Researcher: The nanobody covers a patch of strand and loop on a DUF3630 family protein from Gammaproteobacteria.

Target sequence: MNSETSNGFIVQIEQAQLRLTPLWPLRFEQVQQCRLWFAQSAVKTGSFCYGADRVELAFSFAGESFTFCYEDYSESFWVTADSGGSAMLLSELAKEFSSLEIKCR

Starting nanobody: EVQLVESGGGLVQPGRSLTLSCAASGFTISNYIMGWYRQAPGKQRELVAAIYGGENSYADSVKGRFTISRDNAKNSIYLQMNSLRPEDTALYYCAAATLPTQRPSYWGQGTQVTVSS

Modelled complex:
Amino acid sequence: MNSETSNGFIVQIEQAQLRLTPLWPLRFEQVQQCRLWFAQSAVKTGSFCYGADRVELAFSFAGESFTFCYEDYSESFWVTADSGGSAMLLSELAKEFSSLEIKCR
Amino acid sequence: EVQLVESGGGLVQPGRSLTLSCAASGFTISNYIMGWYRQAPGKQRELVAAIYGGENSYADSVKGRFTISRDNAKNSIYLQMNSLRPEDTALYYCAAATLPTQRPSYWGQGTQVTVSS
């Protein structure tokens, strides 16, 4: 009997980035609050900005720098690695995003 | 030739249970986000439950009552619906979405669930 829900991303590792697919659809207003999703993760958030149809959140993980991105028109989420050092951590970072607790309000 | 075929719908009293099945052919379900959607008359189709790999998720209105599961060997997904309520009355659809999108590429024809005293 399984009453729990999963709140992580489905993660595909691509060249120098992670492609993210939420298991559950998210509204732009929810994505604008994405800093709250990282409160209990190994990710340390930095600069955050958003526009009419885009979210970008800088963050660090294990001392390397990355950017979390969302575009509303395509409903696409991804993470870019800022350097070769960052790119080497994508497999470990994928685990963080697959276990991420996404608030559904 | 892709097909999704739902079965198991019916008329049941409130509080009872039903199990819906969806058999897929023409593709391998493990490569897709599989989901159950429902549409009541006059309402928009809504996602009820989704499964990919070992992960699943549910609409708030069905959490604790409905369980999605997958059997890769039978290329099938299921929806166990317990403690059914009149507001669960709807046409239930099986659907498959290709990563990286949540938009289903394939849909079944639906199976009717009616919960009425």
């Amino acid at each position: 009997m399984n009453s729990e829900t999963s709140n992580g991303f489905i993660v595909q590792i691509e060249q120098a980035q992670l492609r993210l697919t939420p298991l559950w659809p998210l509204r732009f207003e929810q994505v604008q609050q994405c800093r709250l999703w990282f409160a209990q993760s190994a990710v340390k958030t930095g600069s955050f900005c958003y526009g009419a149809d885009r979210v970008e959140l800088a963050f660090s993980f294990a001392g390397e720098s990355f950017t979390f991105c969302y575009e509303d028109y395509s409903e696409s989420f991804w993470v870019t690695a800022d350097s070769g050092g960052s790119a080497m951590l994508l497999s470990e970072l994928a685990k963080e995003f697959s276990s991420l607790e996404i608030k559904c309000r | 030739e892709v097909q999704l075929v739902e079965s198991g719908g019916g008329l049941v009293q409130p509080g009872r249970s039903l199990t819906l099945s969806c058999a897929a052919s023409g593709f391998t379900i493990s490569n897709y986000i599989m989901g159950w959607y429902r549409q009541a008359p006059g309402k928009q189709r809504e996602l009820v439950a989704a499964i990919y790999g070992g992960e699943n998720s549910y609409a708030d209105s069905v959490k604790g009552r409905f369980t999605i599961s997958r059997d890769n060997a039978k290329n099938s997904i299921y929806l166990q619906m317990n403690s059914l309520r009149p507001e669960d009355t709807a046409l239930y659809y099986c659907a498959a979405a290709t990563l990286p999108t949540q938009r289903p590429s394939y849909w079944g024809q639906g199976t009717q669930v009616t919960v009425s005293s």

What does that surface offer?

Modeller: Mostly nonpolar side chains. Target I10 meets binder I33, Y52 and L99, while the target loop of L23, W24 and P25 lies against binder L47, A50, S57 and A59. Binder P100 and Q102 add hydrogen bonds to target T21 and P22. All structures and outcomes here are predicted rather than measured. Numbering runs sequentially along each chain, and residues are the binder's unless I say target.

Researcher: Should the combination I51M, N56T, S57L and L99N be avoided?

Modeller: Yes, predicted binding drops. In CDR2, I51 and N56 only graze the target, but S57 rests on target L23 and W24. In CDR3, L99 covers target I10 and Q12. The variant has no reliable pose. Crowding at 57 or polarity at 99 could be responsible, though neither is isolated.

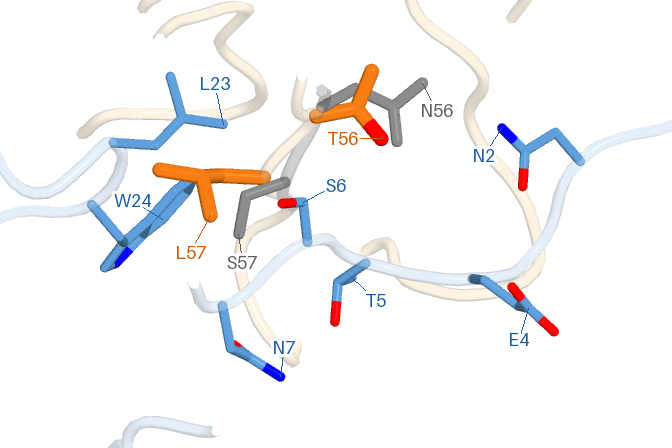
S57L and N56T laid onto the starting pose, with old side chains gray, new ones orange and target residues, including T5, L23 and W24, blue. These views use one predicted model apiece and draw its polar contacts as dashes; the description keeps to bonds found in a majority of the models.

Researcher: With N56T alone, does binding go down?

Modeller: No, it is predicted to stay about level. N56 brushes target E4, T5 and L23, and threonine brushes only that leucine, so this side chain seems to contribute little. The starting design remains the baseline.

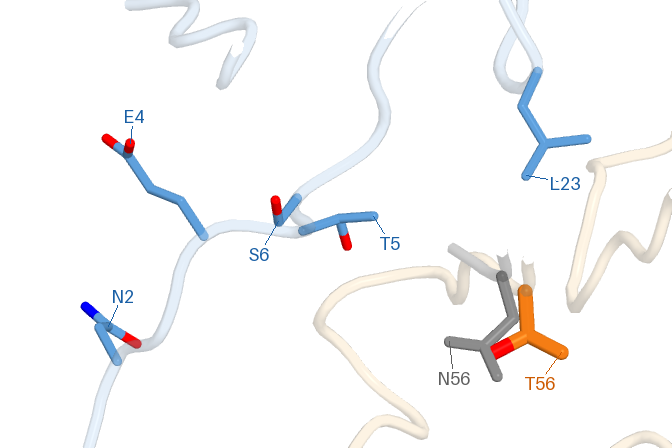
N56T beside target E4, T5 and L23.

Researcher: Are Y52E, T101N, Q102L and R103A together likely to reinforce the interaction?

Modeller: No, they are expected to undermine it. T101 and R103 are peripheral in CDR3, but Y52 in CDR2 leans on target I10, and Q102 hydrogen-bonds to the backbone of target P22. No trustworthy pose emerges. A charge beside a nonpolar residue and the loss of glutamine's amide are both plausible costs.

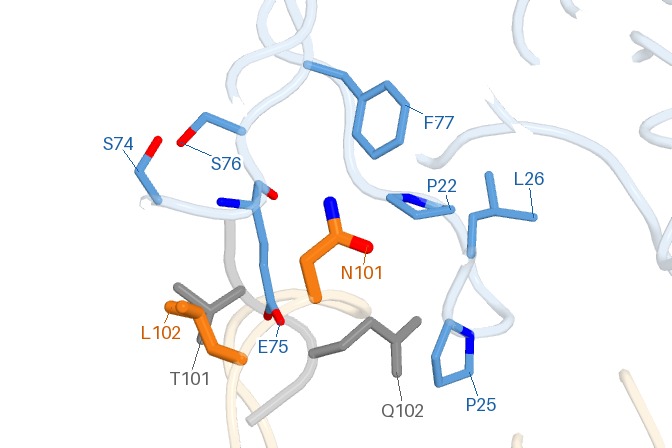
Q102L and T101N laid onto the baseline pose, near target P22, P25 and E75.

Researcher: How do E55D, L99A, T101S and Q102L alter recognition of the target?

Modeller: Predicted recognition worsens. E55 in CDR2 and T101 hardly reach the target, so suspicion falls on shortening L99, which covers target I10 and Q12, and on removing the hydrogen-bonding group of Q102. With the binder's placement uncertain, that remains an inference.

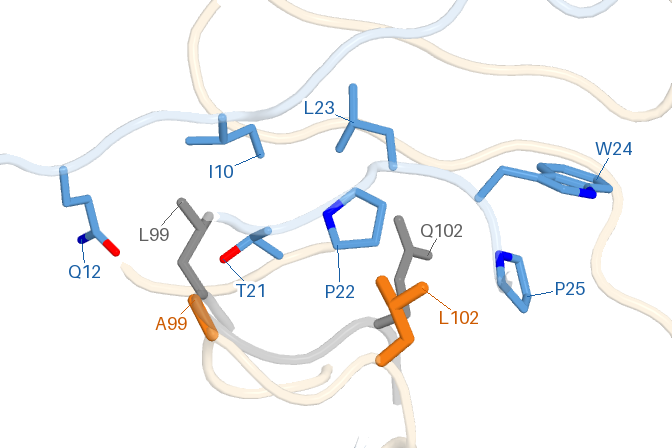
Q102L and L99A with target I10, Q12, P22 and P25.

Researcher: True or false: A59V would boost affinity.

Modeller: False; computed affinity goes down. A59 in CDR2 sets its methyl group against target W24. Valine branches right beside the backbone and may fit awkwardly there, but there is no dependable pose to show it.

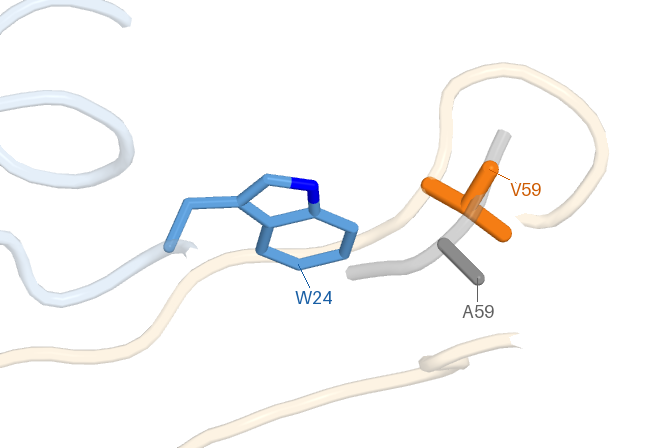
A59V next to target W24.

Researcher: How does binding shift, if at all, with I33V?

Modeller: The prediction shifts downward. I33 in CDR1 touches target I10, and the valine variant cannot be placed with confidence. Valine is similar in chemistry but a carbon shorter, which suggests that reach matters here.

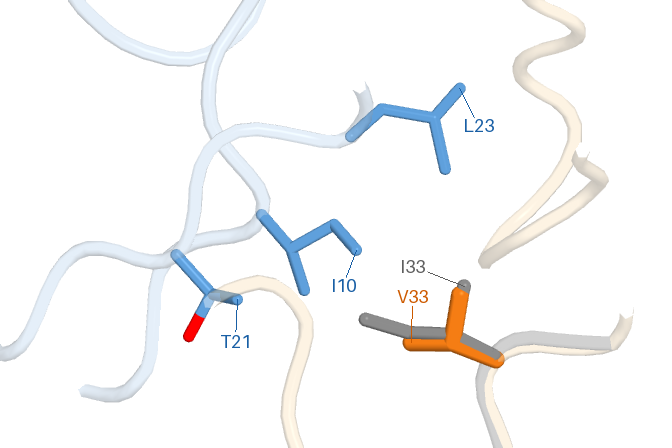
I33V laid onto the baseline pose, with target I10, T21 and L23.

Researcher: Should A59L be avoided?

Modeller: Not necessarily; it is predicted to be roughly neutral, and the baseline stays. Leucine keeps the contact with target W24, although Q102 stops packing against target P22. Since leucine is larger than valine, the trouble with valine is probably shape rather than bulk.

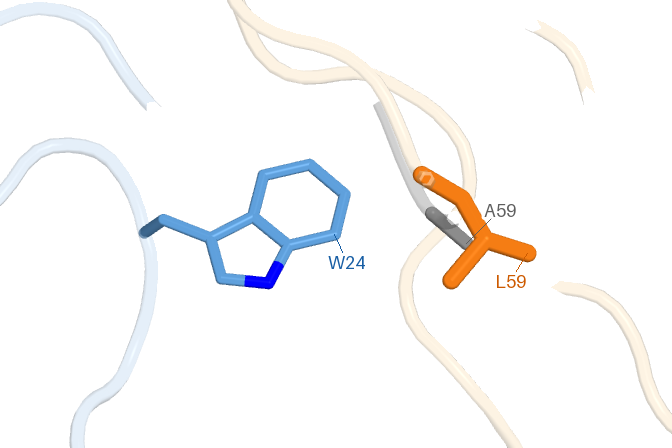
A59L next to target W24.

Researcher: After Y52S, N56K, Y58M and Q102M, does binding fall?

Modeller: Yes, modelled binding falls. The swaps remove the rings of Y52 and Y58, which meet target I10 and E4 respectively, and the amide that bonds to target P22. Any of these losses might matter, and no clear pose helps separate them.

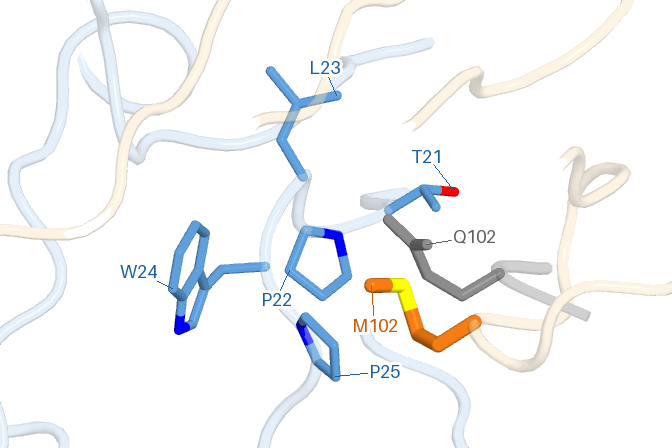
Q102M beside target T21, P22 and P25.

Researcher: Is Y52L likely to reinforce the interaction?

Modeller: No, it is predicted to weaken it. Leucine is hydrophobic, yet the variant finds no convincing pose. I infer that a broad aromatic face suits target I10 better than a branched chain at this position.

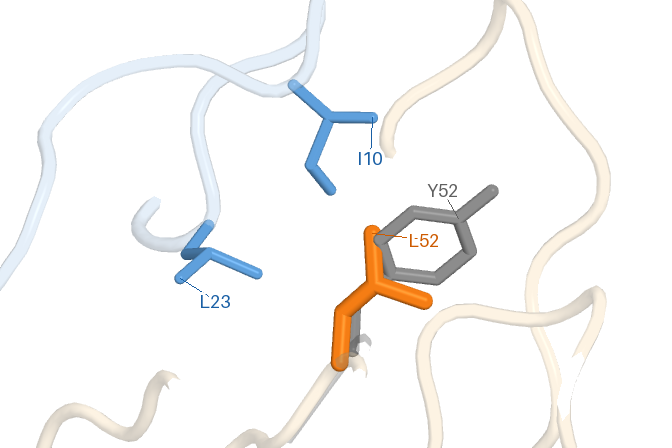
Y52L with target I10 and L23.

Researcher: What does S57Y do to recognition?

Modeller: Recognition is expected to worsen. The small serine already lies against target L23 and W24, so there may be no room for a ring. The new pose is too uncertain to confirm a clash.

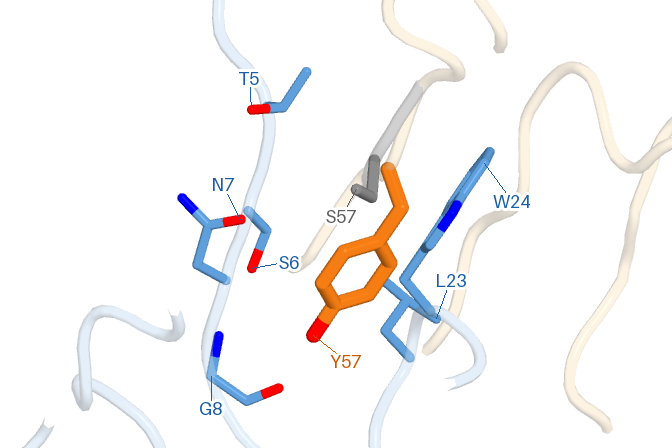
S57Y laid onto the baseline pose, near target N7, L23 and W24.

Researcher: True or false: L99F would raise affinity.

Modeller: False; predicted affinity declines, so the starting design is still the baseline. Leucine fits against target I10 and Q12, whereas phenylalanine yields no settled pose. Its larger, rigid ring may not match that strand surface.

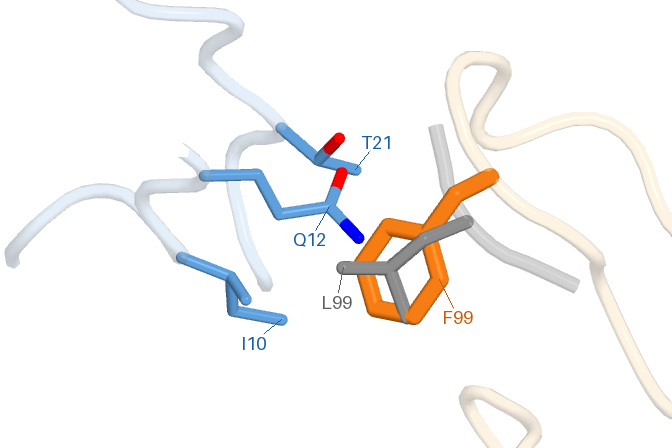
L99F with target I10, Q12 and T21.

Researcher: Can you tell me how binding shifts with A97R?

Modeller: Predicted binding shifts sharply upward, and this variant becomes the baseline. A97 in CDR3 has no consistent contact with the target. Arginine reaches across to hydrogen-bond with the backbone of target P22 and L23 and lies against target P25, while Q102 gains a bond to the backbone of target L26. A long hydrogen-bond donor appears to suit the carbonyls along this stretch.

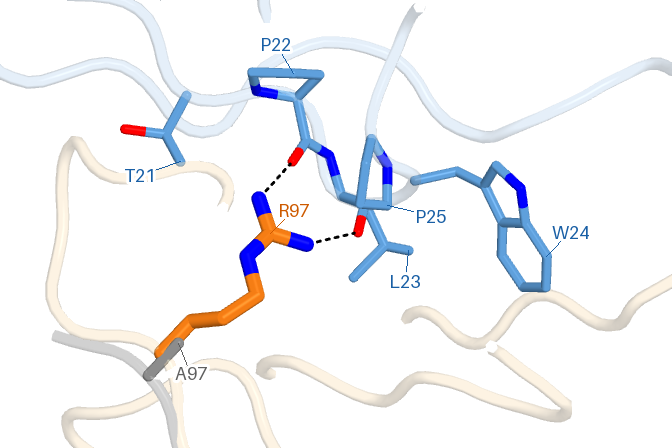
A97R beside target P22, L23 and P25.

Researcher: Should E55R be avoided?

Modeller: No, it boosts predicted binding and joins A97R in the baseline. Before the swap, E55 now touches and hydrogen-bonds to target N7. Arginine bonds instead to the backbone of target F9 and S98, probably because it can donate to carbonyls, which a charged glutamate cannot. The N56 backbone loses its bond to target N7, but D60 also ceases to sit near the like-charged target E4.

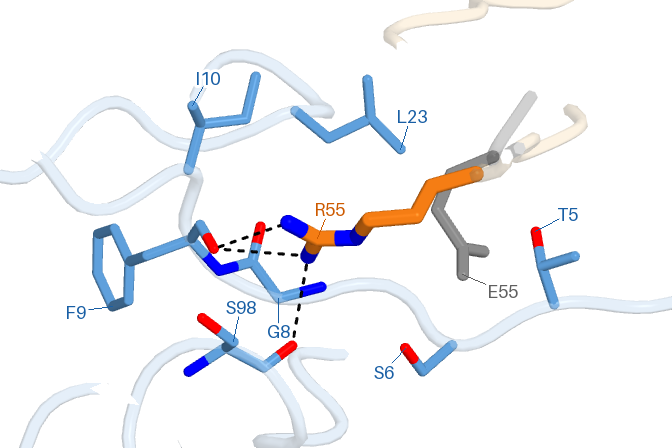
E55R with target S6, F9 and S98.

Researcher: With Y52F, S57A, Y58G and R97N, does binding go down?

Modeller: No, it is predicted to go up, and all four swaps enter the baseline. F52 keeps a ring on target I10, A57 holds target W24 but leaves target L23, and position 58 remains marginal. N97 gives up arginine's contacts. Elsewhere, I33 picks up target L23, and R55 trades its bond to target F9 for bonds to target S6 and the backbone of target N7. L99 slips off target Q12, and Q102 off target P25. These mixed changes do not clearly explain the gain, and no single swap can take the credit.

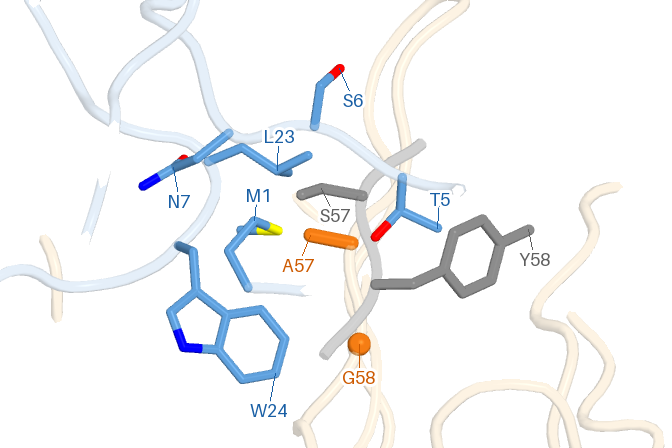
S57A and Y58G near target N7, L23 and W24.

Researcher: Is the interaction likely to be reinforced by A57V?

Modeller: No, the prediction is that it is undermined. Alanine touches target W24, and valine adds target N7 and L23. I33, R55 and L99 also gain contacts, but A50 comes away from target W24, and R55 no longer packs against target N7 and G8. The extra bulk may disturb its neighbours, so added contacts need not mean a better fit.

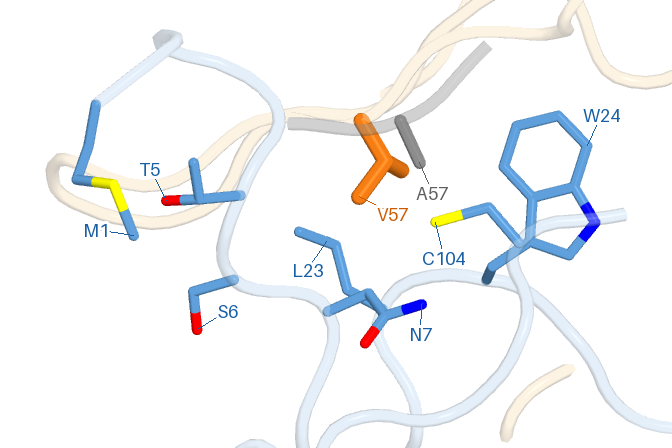
A57V among target N7, L23 and W24.

Researcher: How do A50W, A57M, G58N and Q102L alter recognition?

Modeller: Modelled recognition worsens greatly. In CDR2, W50 keeps alanine's contacts with target L23 and W24 and bonds to the backbone of that leucine. M57 touches both, and N58 stays marginal. L102 spreads over the target from T21 to P25 but lacks glutamine's hydrogen bond. The binder moves: despite new contacts from L99 and R103, I33 loses target I10 and L23, and R55 loses its bond to target S6. The combined bulk may be levering it out of place.

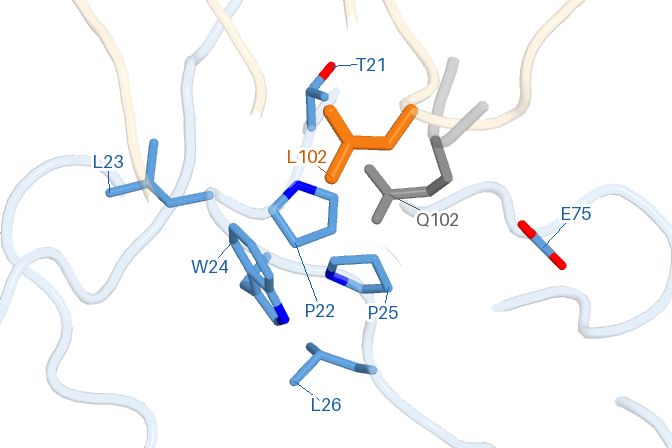
Q102L with target T21, P22, W24 and P25.

Researcher: True or false: R55A would boost affinity.

Modeller: False; predicted affinity goes down. Arginine lies along target S6, N7, G8 and L23, hydrogen-bonding to target S6 and the backbone of target N7, S98 and L100. Alanine only touches target N7, and the backbone bond between N56 and target S6 disappears. Q102 gains bonds to the backbone of target L26 and E75, apparently too little to compensate.

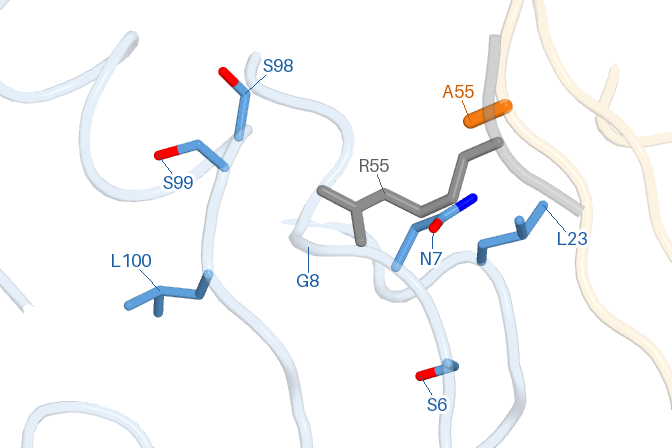
R55A near target S6, N7, S98 and L100.

Researcher: Which design comes out best overall?

Modeller: The baseline carrying Y52F, E55R, S57A, Y58G and A97N relative to the start. It is predicted to bind far better than the starting design, with a confidently modelled interface.

Its sequence: EVQLVESGGGLVQPGRSLTLSCAASGFTISNYIMGWYRQAPGKQRELVAAIFGGRNAGADSVKGRFTISRDNAKNSIYLQMNSLRPEDTALYYCAANTLPTQRPSYWGQGTQVTVSS

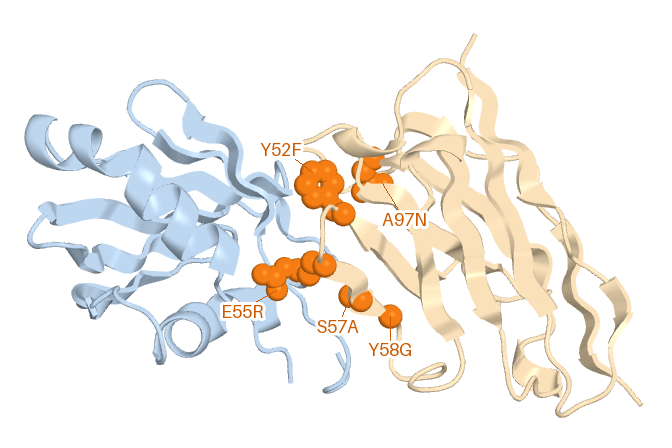
The whole final complex, with the target pale blue, the binder pale orange and side chains that differ from the start as orange spheres.

Researcher: What does this target want from a binder?

Modeller: The predictions favor closely fitted nonpolar cover for target I10: isoleucine at 33, an aromatic ring at 52 and leucine at 99. Around target L23, W24 and P25, they favor designs with L47, small residues at 50 and 57, and alanine or leucine at 59, although 47 is never varied and 50 changes only in a group.

They also favor hydrogen bonds to the target's backbone, from arginine at 55 and probably glutamine at 102, whose replacements all come with other swaps. Arginine at 97 is a large predicted gain over alanine, yet the best design has asparagine there, so it is not essential.

They count against shortening 33 or 55, removing the ring at 52, placing phenylalanine at 99 or valine at 59, and adding bulk at 57.